User: The target is a cyclic-phosphate processing receiver domain-containing protein from Alphaproteobacteria.

Target sequence: MRIFLNDERLPPEDGKGWIIVRSVGDAITWVEANGFPVFVSFDNDLGEREPEGRCFASWLLELDMDLGDMPEDFAFYVHSQNVVAADHIRSRIDGHLAERTREKAAGRPWPPQRPREPWGRLG

Starting nanobody sequence: QVQLQESGGGLVQAGGSLRLSCAASGRDFILLAMGWFRQAPGKEREFVTAIRLASGRTNYADSVKGRFTISRDNAKNTAYLQMNSLKPEDTAVYYCAGIVISAGPPSEREYYWGQGTQVTVSS

This is the structural model for those sequences.
Amino acid sequence: MRIFLNDERLPPEDGKGWIIVRSVGDAITWVEANGFPVFVSFDNDLGEREPEGRCFASWLLELDMDLGDMPEDFAFYVHSQNVVAADHIRSRIDGHLAERTREKAAGRPWPPQRPREPWGRLG
Amino acid sequence: QVQLQESGGGLVQAGGSLRLSCAASGRDFILLAMGWFRQAPGKEREFVTAIRLASGRTNYADSVKGRFTISRDNAKNTAYLQMNSLKPEDTAVYYCAGIVISAGPPSEREYYWGQGTQVTVSS
Repeated sequence: MRIFLNDERLPPEDGKGWIIVRSVGDAITWVEANGFPVFVSFDNDLGEREPEGRCFASWLLELDMDLGDMPEDFAFYVHSQNVVAADHIRSRIDGHLAERTREKAAGRPWPPQRPREPWGRLG
Repeated sequence: QVQLQESGGGLVQAGGSLRLSCAASGRDFILLAMGWFRQAPGKEREFVTAIRLASGRTNYADSVKGRFTISRDNAKNTAYLQMNSLKPEDTAVYYCAGIVISAGPPSEREYYWGQGTQVTVSS
């Protein structure tokens, strides 16, 4: 499933089955009900009272670190006009994907083992 | 800034039950996890339980397994701790804890604690 995250705009008319979500909260609710998407197109600025789209990107990466649910062919695009936020989203996701590739190439399981409790001793 | 509001503590006879609540509020945050720690007089603070809000995955300290149940209401950013079959050894100050993603770059994990609520179990 392909997610288009934008508070106002519509996805491209490209014949692909886009799921349109208007906020990070709506995006998270959809993923919880339907599973990890194979593609996300991110905006960042989703309204003054809403978490930014980069929070959704970070949330997806944390979910993959917890459950390993991110598809092998996961891909993304950032359609935000906010250049700083767009670079941040790309850098975070690219770094995560590179780490996953390195771990798998080294024969280590994905996701890496995490402490049973979510709170680390070195905070 | 995120604030954690705890409620539900009190005095109860051994064998009884209590339900604790912890609600997170604030701006521009996404909860990753919530849980409880406790501290009895003269002892170090210890982990009790946690829930990861995206997955619903839970963890319990061995001393509370089968008696305590953590649950969540993601719409209210709230976790609940149902404490059954309470023992005098469960007497402690119970601290809600939370892990959030803030909107700031690089969308850092931030850790928050409640003020604590007293749970007293009389024999």

Expert: All structures and outcomes here are computed predictions rather than laboratory measurements.

User: The first round mutates nanobody Ala103 to Gly, numbering sequentially along the chain. This CDR3 alanine grazes target Glu52 and Cys55. What happens?

Expert: The variant is predicted to bind better and becomes the running best. Gly103 makes a backbone-to-backbone hydrogen bond with target Glu52, perhaps because losing the methyl lets the loop approach.

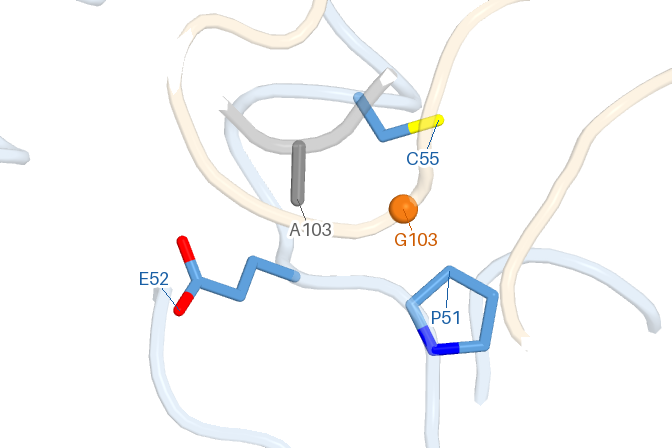
Ala103 to Gly near target Glu52 and Cys55, with old side chains gray, new ones orange and target residues blue. Each close-up shows one of several predicted models, with close polar atoms joined by dashes; only those that persist from model to model count as bonds in the text.

User: Ile99 in CDR3 rests against target Trp119. What about Ile99 to Leu?

Expert: Predicted binding is weaker, so isoleucine stays. Leucine still reaches the tryptophan, but Gly103's hydrogen bond disappears, suggesting that side-chain shape here helps position the loop.

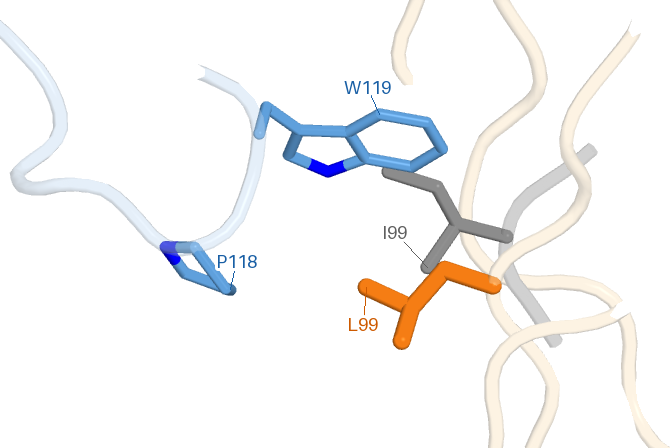
Ile99 to Leu beside target Pro118 and Trp119.

User: Next come Gly103 to Tyr and Arg109 to Met. The glycine bonds to target Glu52, and the arginine forms a salt bridge with target Glu62.

Expert: The pair is predicted to bind worse and is dropped. In a shifted pose, Tyr103 meets target Arg49 and Pro51, and Met109 meets target Ser58. Both original polar links are gone, and either loss could matter.

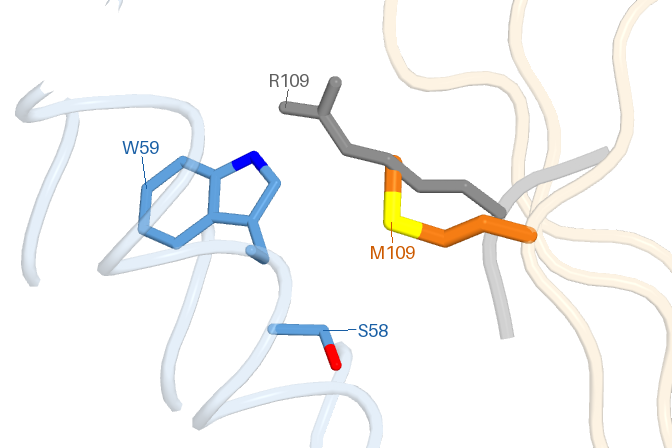
Arg109 to Met near target Ser58 and Trp59, with the old binder overlaid on the new pose.

User: And Arg52 to Asn? This CDR2 arginine pairs with target Asp66, though it also lies near the positive target Arg114.

Expert: The mutant is predicted to bind far more weakly, with no reliable pose, and arginine stays. Asparagine probably lacks the reach and charge this acidic patch needs.

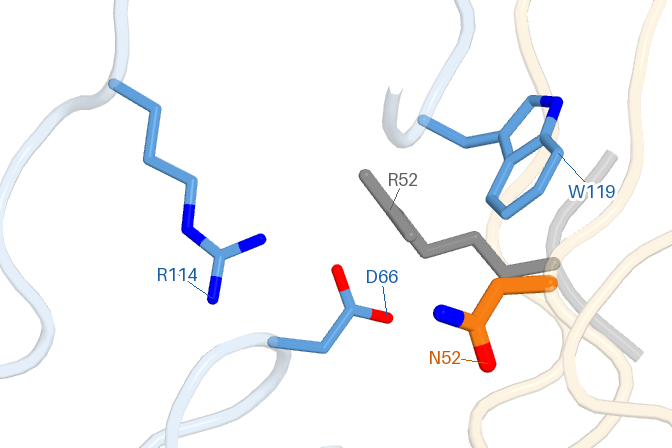
Arg52 to Asn with target Asp66, Arg114 and Trp119.

User: What about Arg27 to Ser with Ile101 to Pro? Arg27 sits near the like-charged target Arg49, while Ile101 lies against target Cys55, Ser58 and Trp59.

Expert: Predicted binding is far worse, and neither is kept. The binder has no dependable placement. Proline may spoil the packing against that helix, but the two effects cannot be separated.

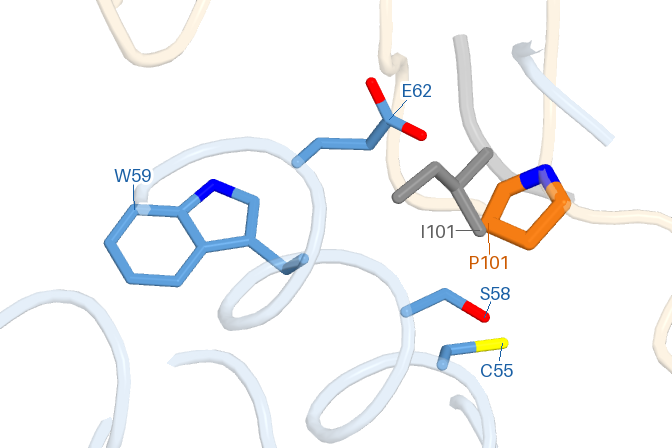
Ile101 to Pro near target Cys55, Ser58 and Trp59.

User: This round combines Asp28 to Asn, Leu32 to Gly, Ile101 to Leu and Tyr111 to Arg. Respectively, the old residues skim target Glu50 and Pro51, contact Glu62, cover the Trp59 patch and brush Trp119.

Expert: The set is discarded, as it is predicted to bind far more weakly and yields no trustworthy pose. Disturbed packing at 32 or 101 is plausible, though no single mutation can be blamed.

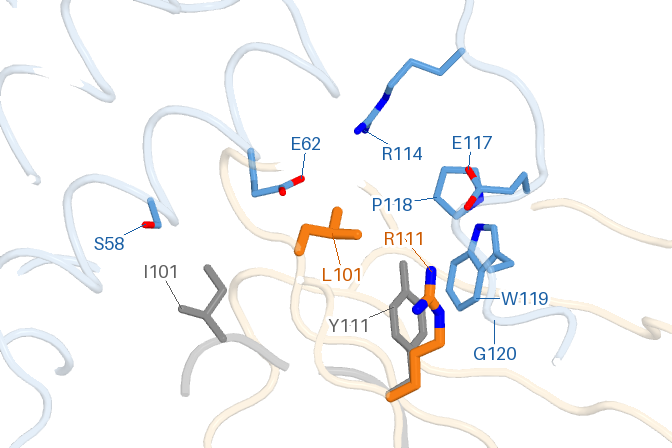
Ile101 to Leu and Tyr111 to Arg overlaid on the earlier pose, near target Ser58, Glu62 and Trp119.

User: Now take Asp28 to Ile, Leu32 to Tyr, Gly104 to Asp and Glu108 to Gly. Asp28 and Leu32 start as before, Gly104 grazes target Glu52, and Glu108 forms a salt bridge with target Arg92.

Expert: Together they are predicted to bind more tightly, giving a new running best. The pose shifts, and Tyr32 in CDR1 spans target Trp59, Glu62 and Asp66, hydrogen bonding to the last. Asp104 pairs with target Arg54, Gly108 gives up the salt bridge, and Ile28 finds no steady partner. The new bonds may outweigh the loss, but the credit is shared.

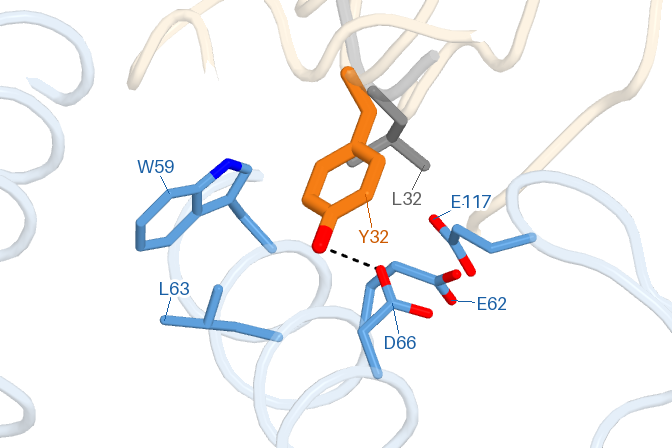
Leu32 to Tyr among target Trp59, Glu62 and Asp66.

User: What does reverting Tyr32 to Leu do, given its contacts with target Trp59, Glu62 and Asp66?

Expert: The reversion is predicted to bind worse, so tyrosine remains. Leucine touches only target Glu62, and Asp104 loses its salt bridge. Tyrosine's ring and hydroxyl seem to suit a patch that is both aromatic and acidic.

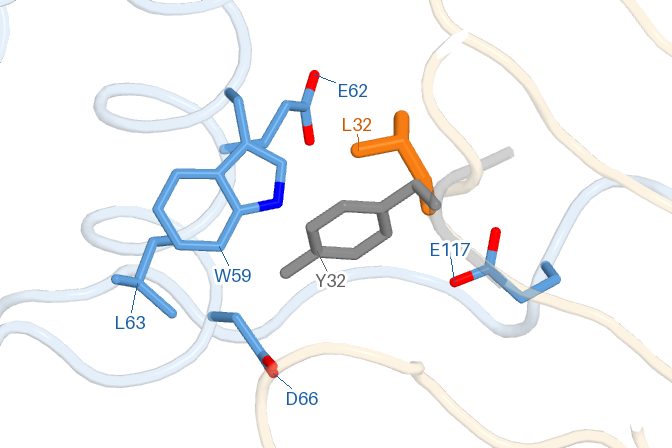
Tyr32 to Leu beside target Trp59, Glu62 and Asp66.

User: Ser55 in CDR2 only brushes target Glu32. How does Ser55 to Leu fare?

Expert: It is predicted to bind more weakly and is set aside. Leucine lies against that glutamate, and other contacts appear, so the contacts do not readily explain the decline. Covering a charge with a nonpolar group may be costly.

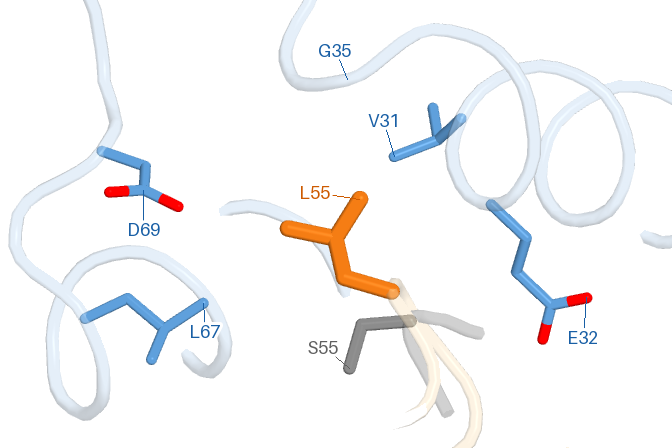
Ser55 to Leu near target Glu32 and Leu67, with the old binder overlaid on the new pose.

User: Ile101 now contacts target Cys55, Ser58, Trp59 and Glu62. What about Ile101 to Asn?

Expert: Predicted binding is far weaker, with no credible pose, so isoleucine stays. This patch probably wants a nonpolar side chain of the right shape.

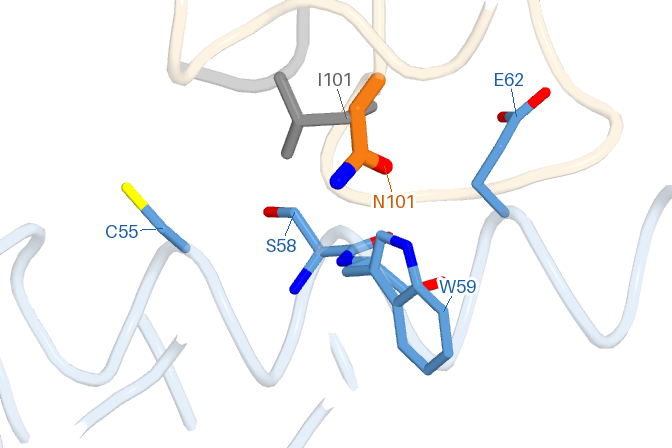
Ile101 to Asn overlaid on the earlier pose, near target Cys55, Ser58 and Trp59.

User: Suppose Tyr32 to Leu comes with Gly108 to Glu. The tyrosine bonds to target Asp66, and the glycine skims target Ser58 and Arg92.

Expert: That combination is predicted to bind far worse and is rejected. The pose moves, Leu32 keeps only target Glu62, and Glu108 fails to regain its salt bridge. Since leucine alone costs less, glutamate appears to add to the penalty.

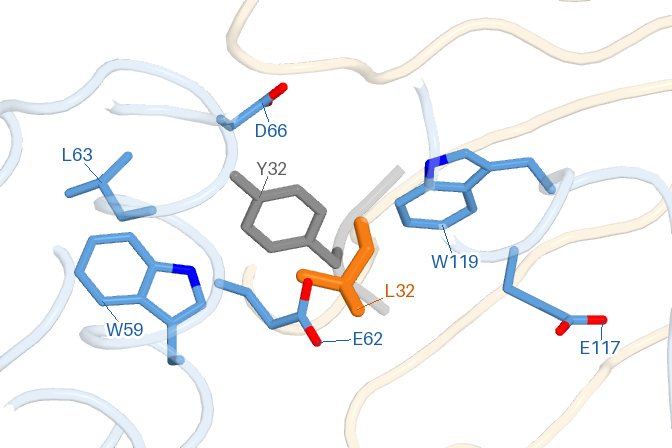
Tyr32 to Leu near target Trp59, Glu62 and Asp66.

User: And Arg109 to Ile? The arginine pairs with target Glu62 while sitting near target Arg114.

Expert: Arginine stays, because the mutant is predicted to bind far more weakly. No convincing pose emerges. As with the earlier methionine variant, losing the salt bridge is a likely cause.

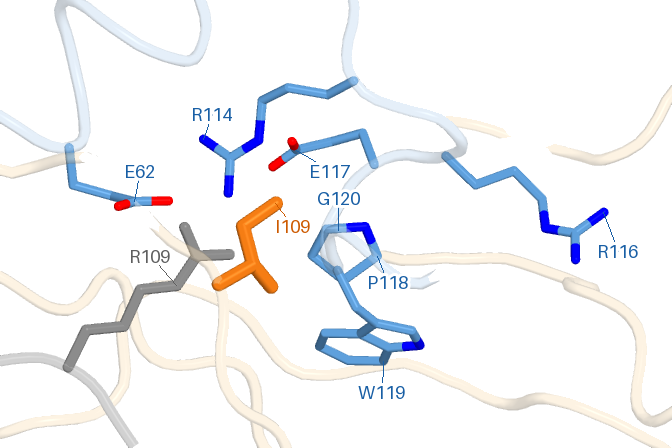
Arg109 to Ile overlaid on the earlier pose, near target Glu62, Arg114 and Glu117.

User: Next are Ser55 to Thr and Ile99 to Ala. The serine grazes target Glu32, and the isoleucine leans on target Trp119.

Expert: The pair is predicted to bind far worse, lacks a reliable pose and is dropped. Alanine may leave a gap beside the tryptophan, though threonine could also contribute.

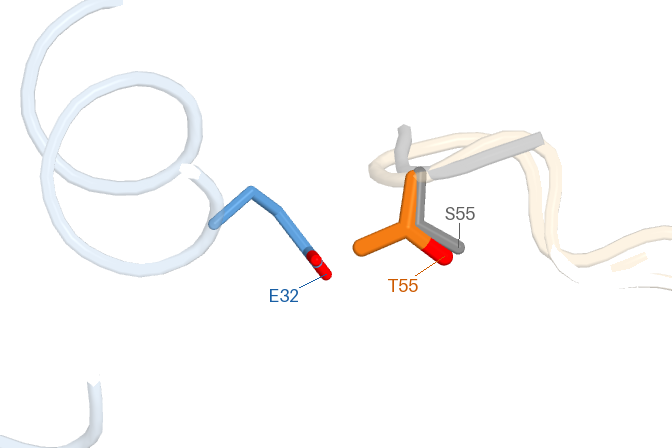
Ser55 to Thr overlaid on the earlier pose, beside target Glu32.

User: What of Tyr32 to His, Ala54 to Gly, Ala97 to Gly and Gly98 to Met? Tyr32 bonds to target Asp66, Ala54 contacts target Glu32, Ala97 contacts target Trp119, and Gly98 just reaches that ring.

Expert: Predicted binding is far weaker, the placement is uncertain, and none carries forward. Several packing sites change at once, leaving the cause unresolved.

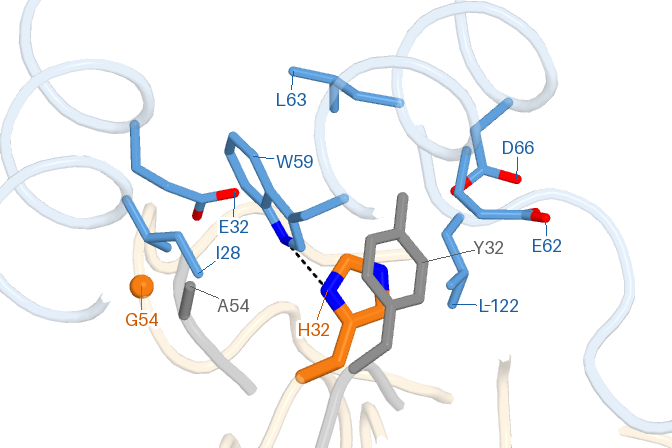
Tyr32 to His and Ala54 to Gly near target Glu32, Trp59 and Asp66.

User: Tyr111 in CDR3 lies against target Trp119. How about Tyr111 to Ile?

Expert: This is predicted to bind more tightly and becomes the running best. Ile111 contacts target Glu117 instead, and Arg52 gains a hydrogen bond to the backbone of target Leu122. The smaller side chain may let the target's tail settle better.

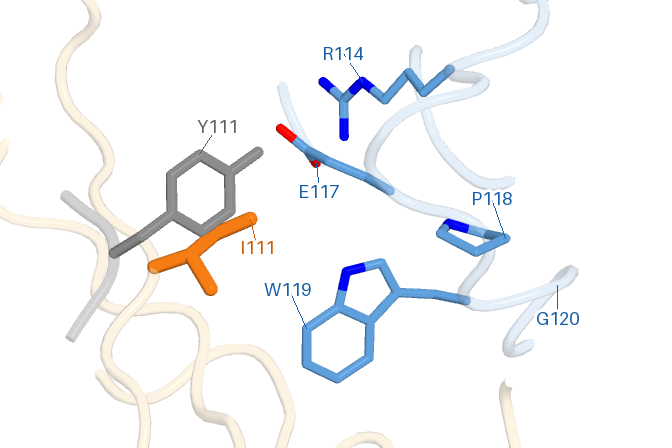
Tyr111 to Ile near target Glu117, Pro118 and Trp119.

User: Gly103's backbone now hydrogen bonds to target His88. What does Gly103 to Leu do?

Expert: The variant is predicted to bind far worse, with no dependable pose, so glycine remains. Together with the alanine and tyrosine results, this suggests the loop needs flexibility or close approach here.

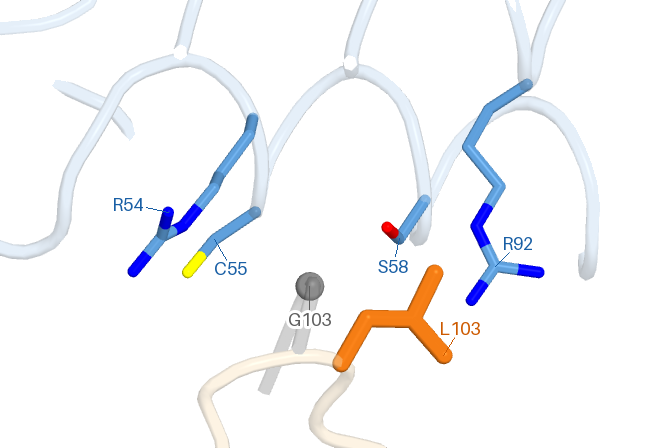
Gly103 to Leu near target Arg54, Cys55 and Ser58.

User: Consider Arg57 to Lys with Pro105 to Ser. The arginine touches target Gly123 and bonds to its backbone, while the proline rests on target His88.

Expert: The pair is predicted to bind better and takes over as the running best. Lys57 still touches target Gly123, and Ser105's backbone hydrogen bonds to target Arg92. Yet the bonds from positions 57, 103 and 104 are lost, so the contacts do not clearly explain the gain.

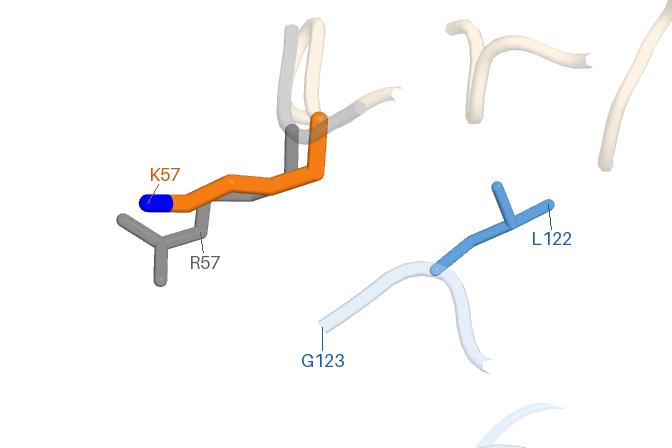
Arg57 to Lys beside target Leu122 and Gly123.

User: What about Ile28 to Val, Gly35 to Tyr, Asn59 to Gln and Gly108 to Ser? In that order, the old residues contact target Arg49 and Pro51, graze Trp119, bond to Trp119's backbone, and skim Ser58 and Arg92.

Expert: They are predicted to bind far more weakly, give no credible pose and are discarded. Tyr35 might crowd the tryptophan, but no mutation is isolated.

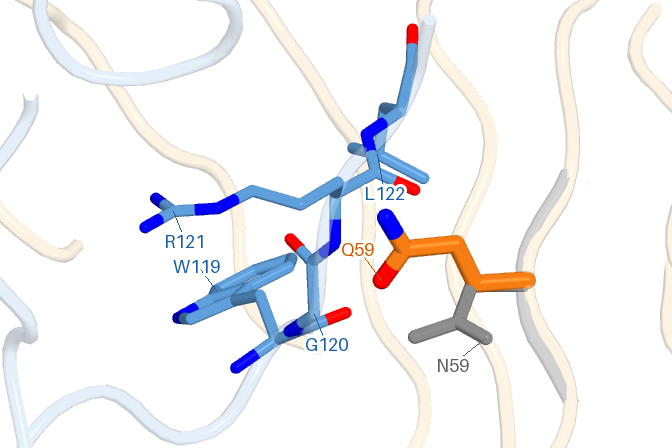
Asn59 to Gln overlaid on the earlier pose, near target Trp119 and Gly120.

User: Which design is best overall, and what does this target want?

Expert: The design from round seventeen is predicted to bind far better than the start, with a confidently modelled interface. It carries Ile28, Tyr32, Lys57, Gly103, Asp104, Ser105, Gly108 and Ile111.

Final sequence: QVQLQESGGGLVQAGGSLRLSCAASGRIFILYAMGWFRQAPGKEREFVTAIRLASGKTNYADSVKGRFTISRDNAKNTAYLQMNSLKPEDTAVYYCAGIVISGDSPSGREIYWGQGTQVTVSS

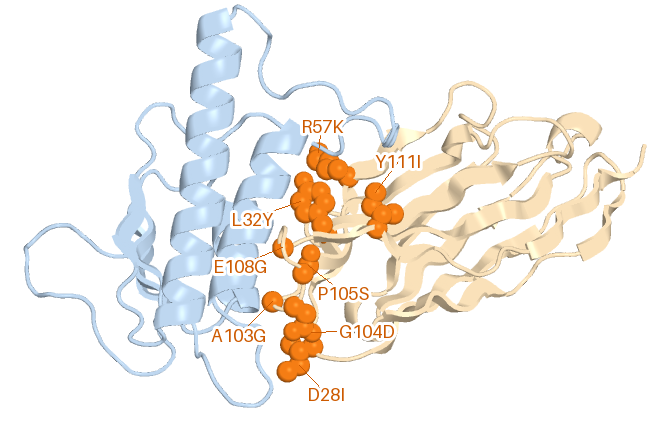
The final complex, with the target pale blue, the binder pale orange and side chains that differ from the start as orange spheres.

The predictions favor covering two target tryptophans. Target Trp59 takes the binder's nonpolar Ile101 and aromatic Tyr32, which also hydrogen bonds to target Asp66. Target Trp119 is surrounded by binder Phe37, Phe47, Ala50, Ala97 and Ile99, with binder Asn59 bonding to its backbone.

They also favor long, positive side chains facing the target's acids: Arg52 with target Glu32, and Arg109 with target Glu62 and Glu117. Elsewhere on the binder, glycine suits 103, serine suits 55, and isoleucine beats tyrosine at 111.

The changes to avoid are removing either arginine, adding bulk at 55 or 103, shortening Tyr32, making 101 polar, or reshaping Ile99, where even leucine is predicted to bind worse.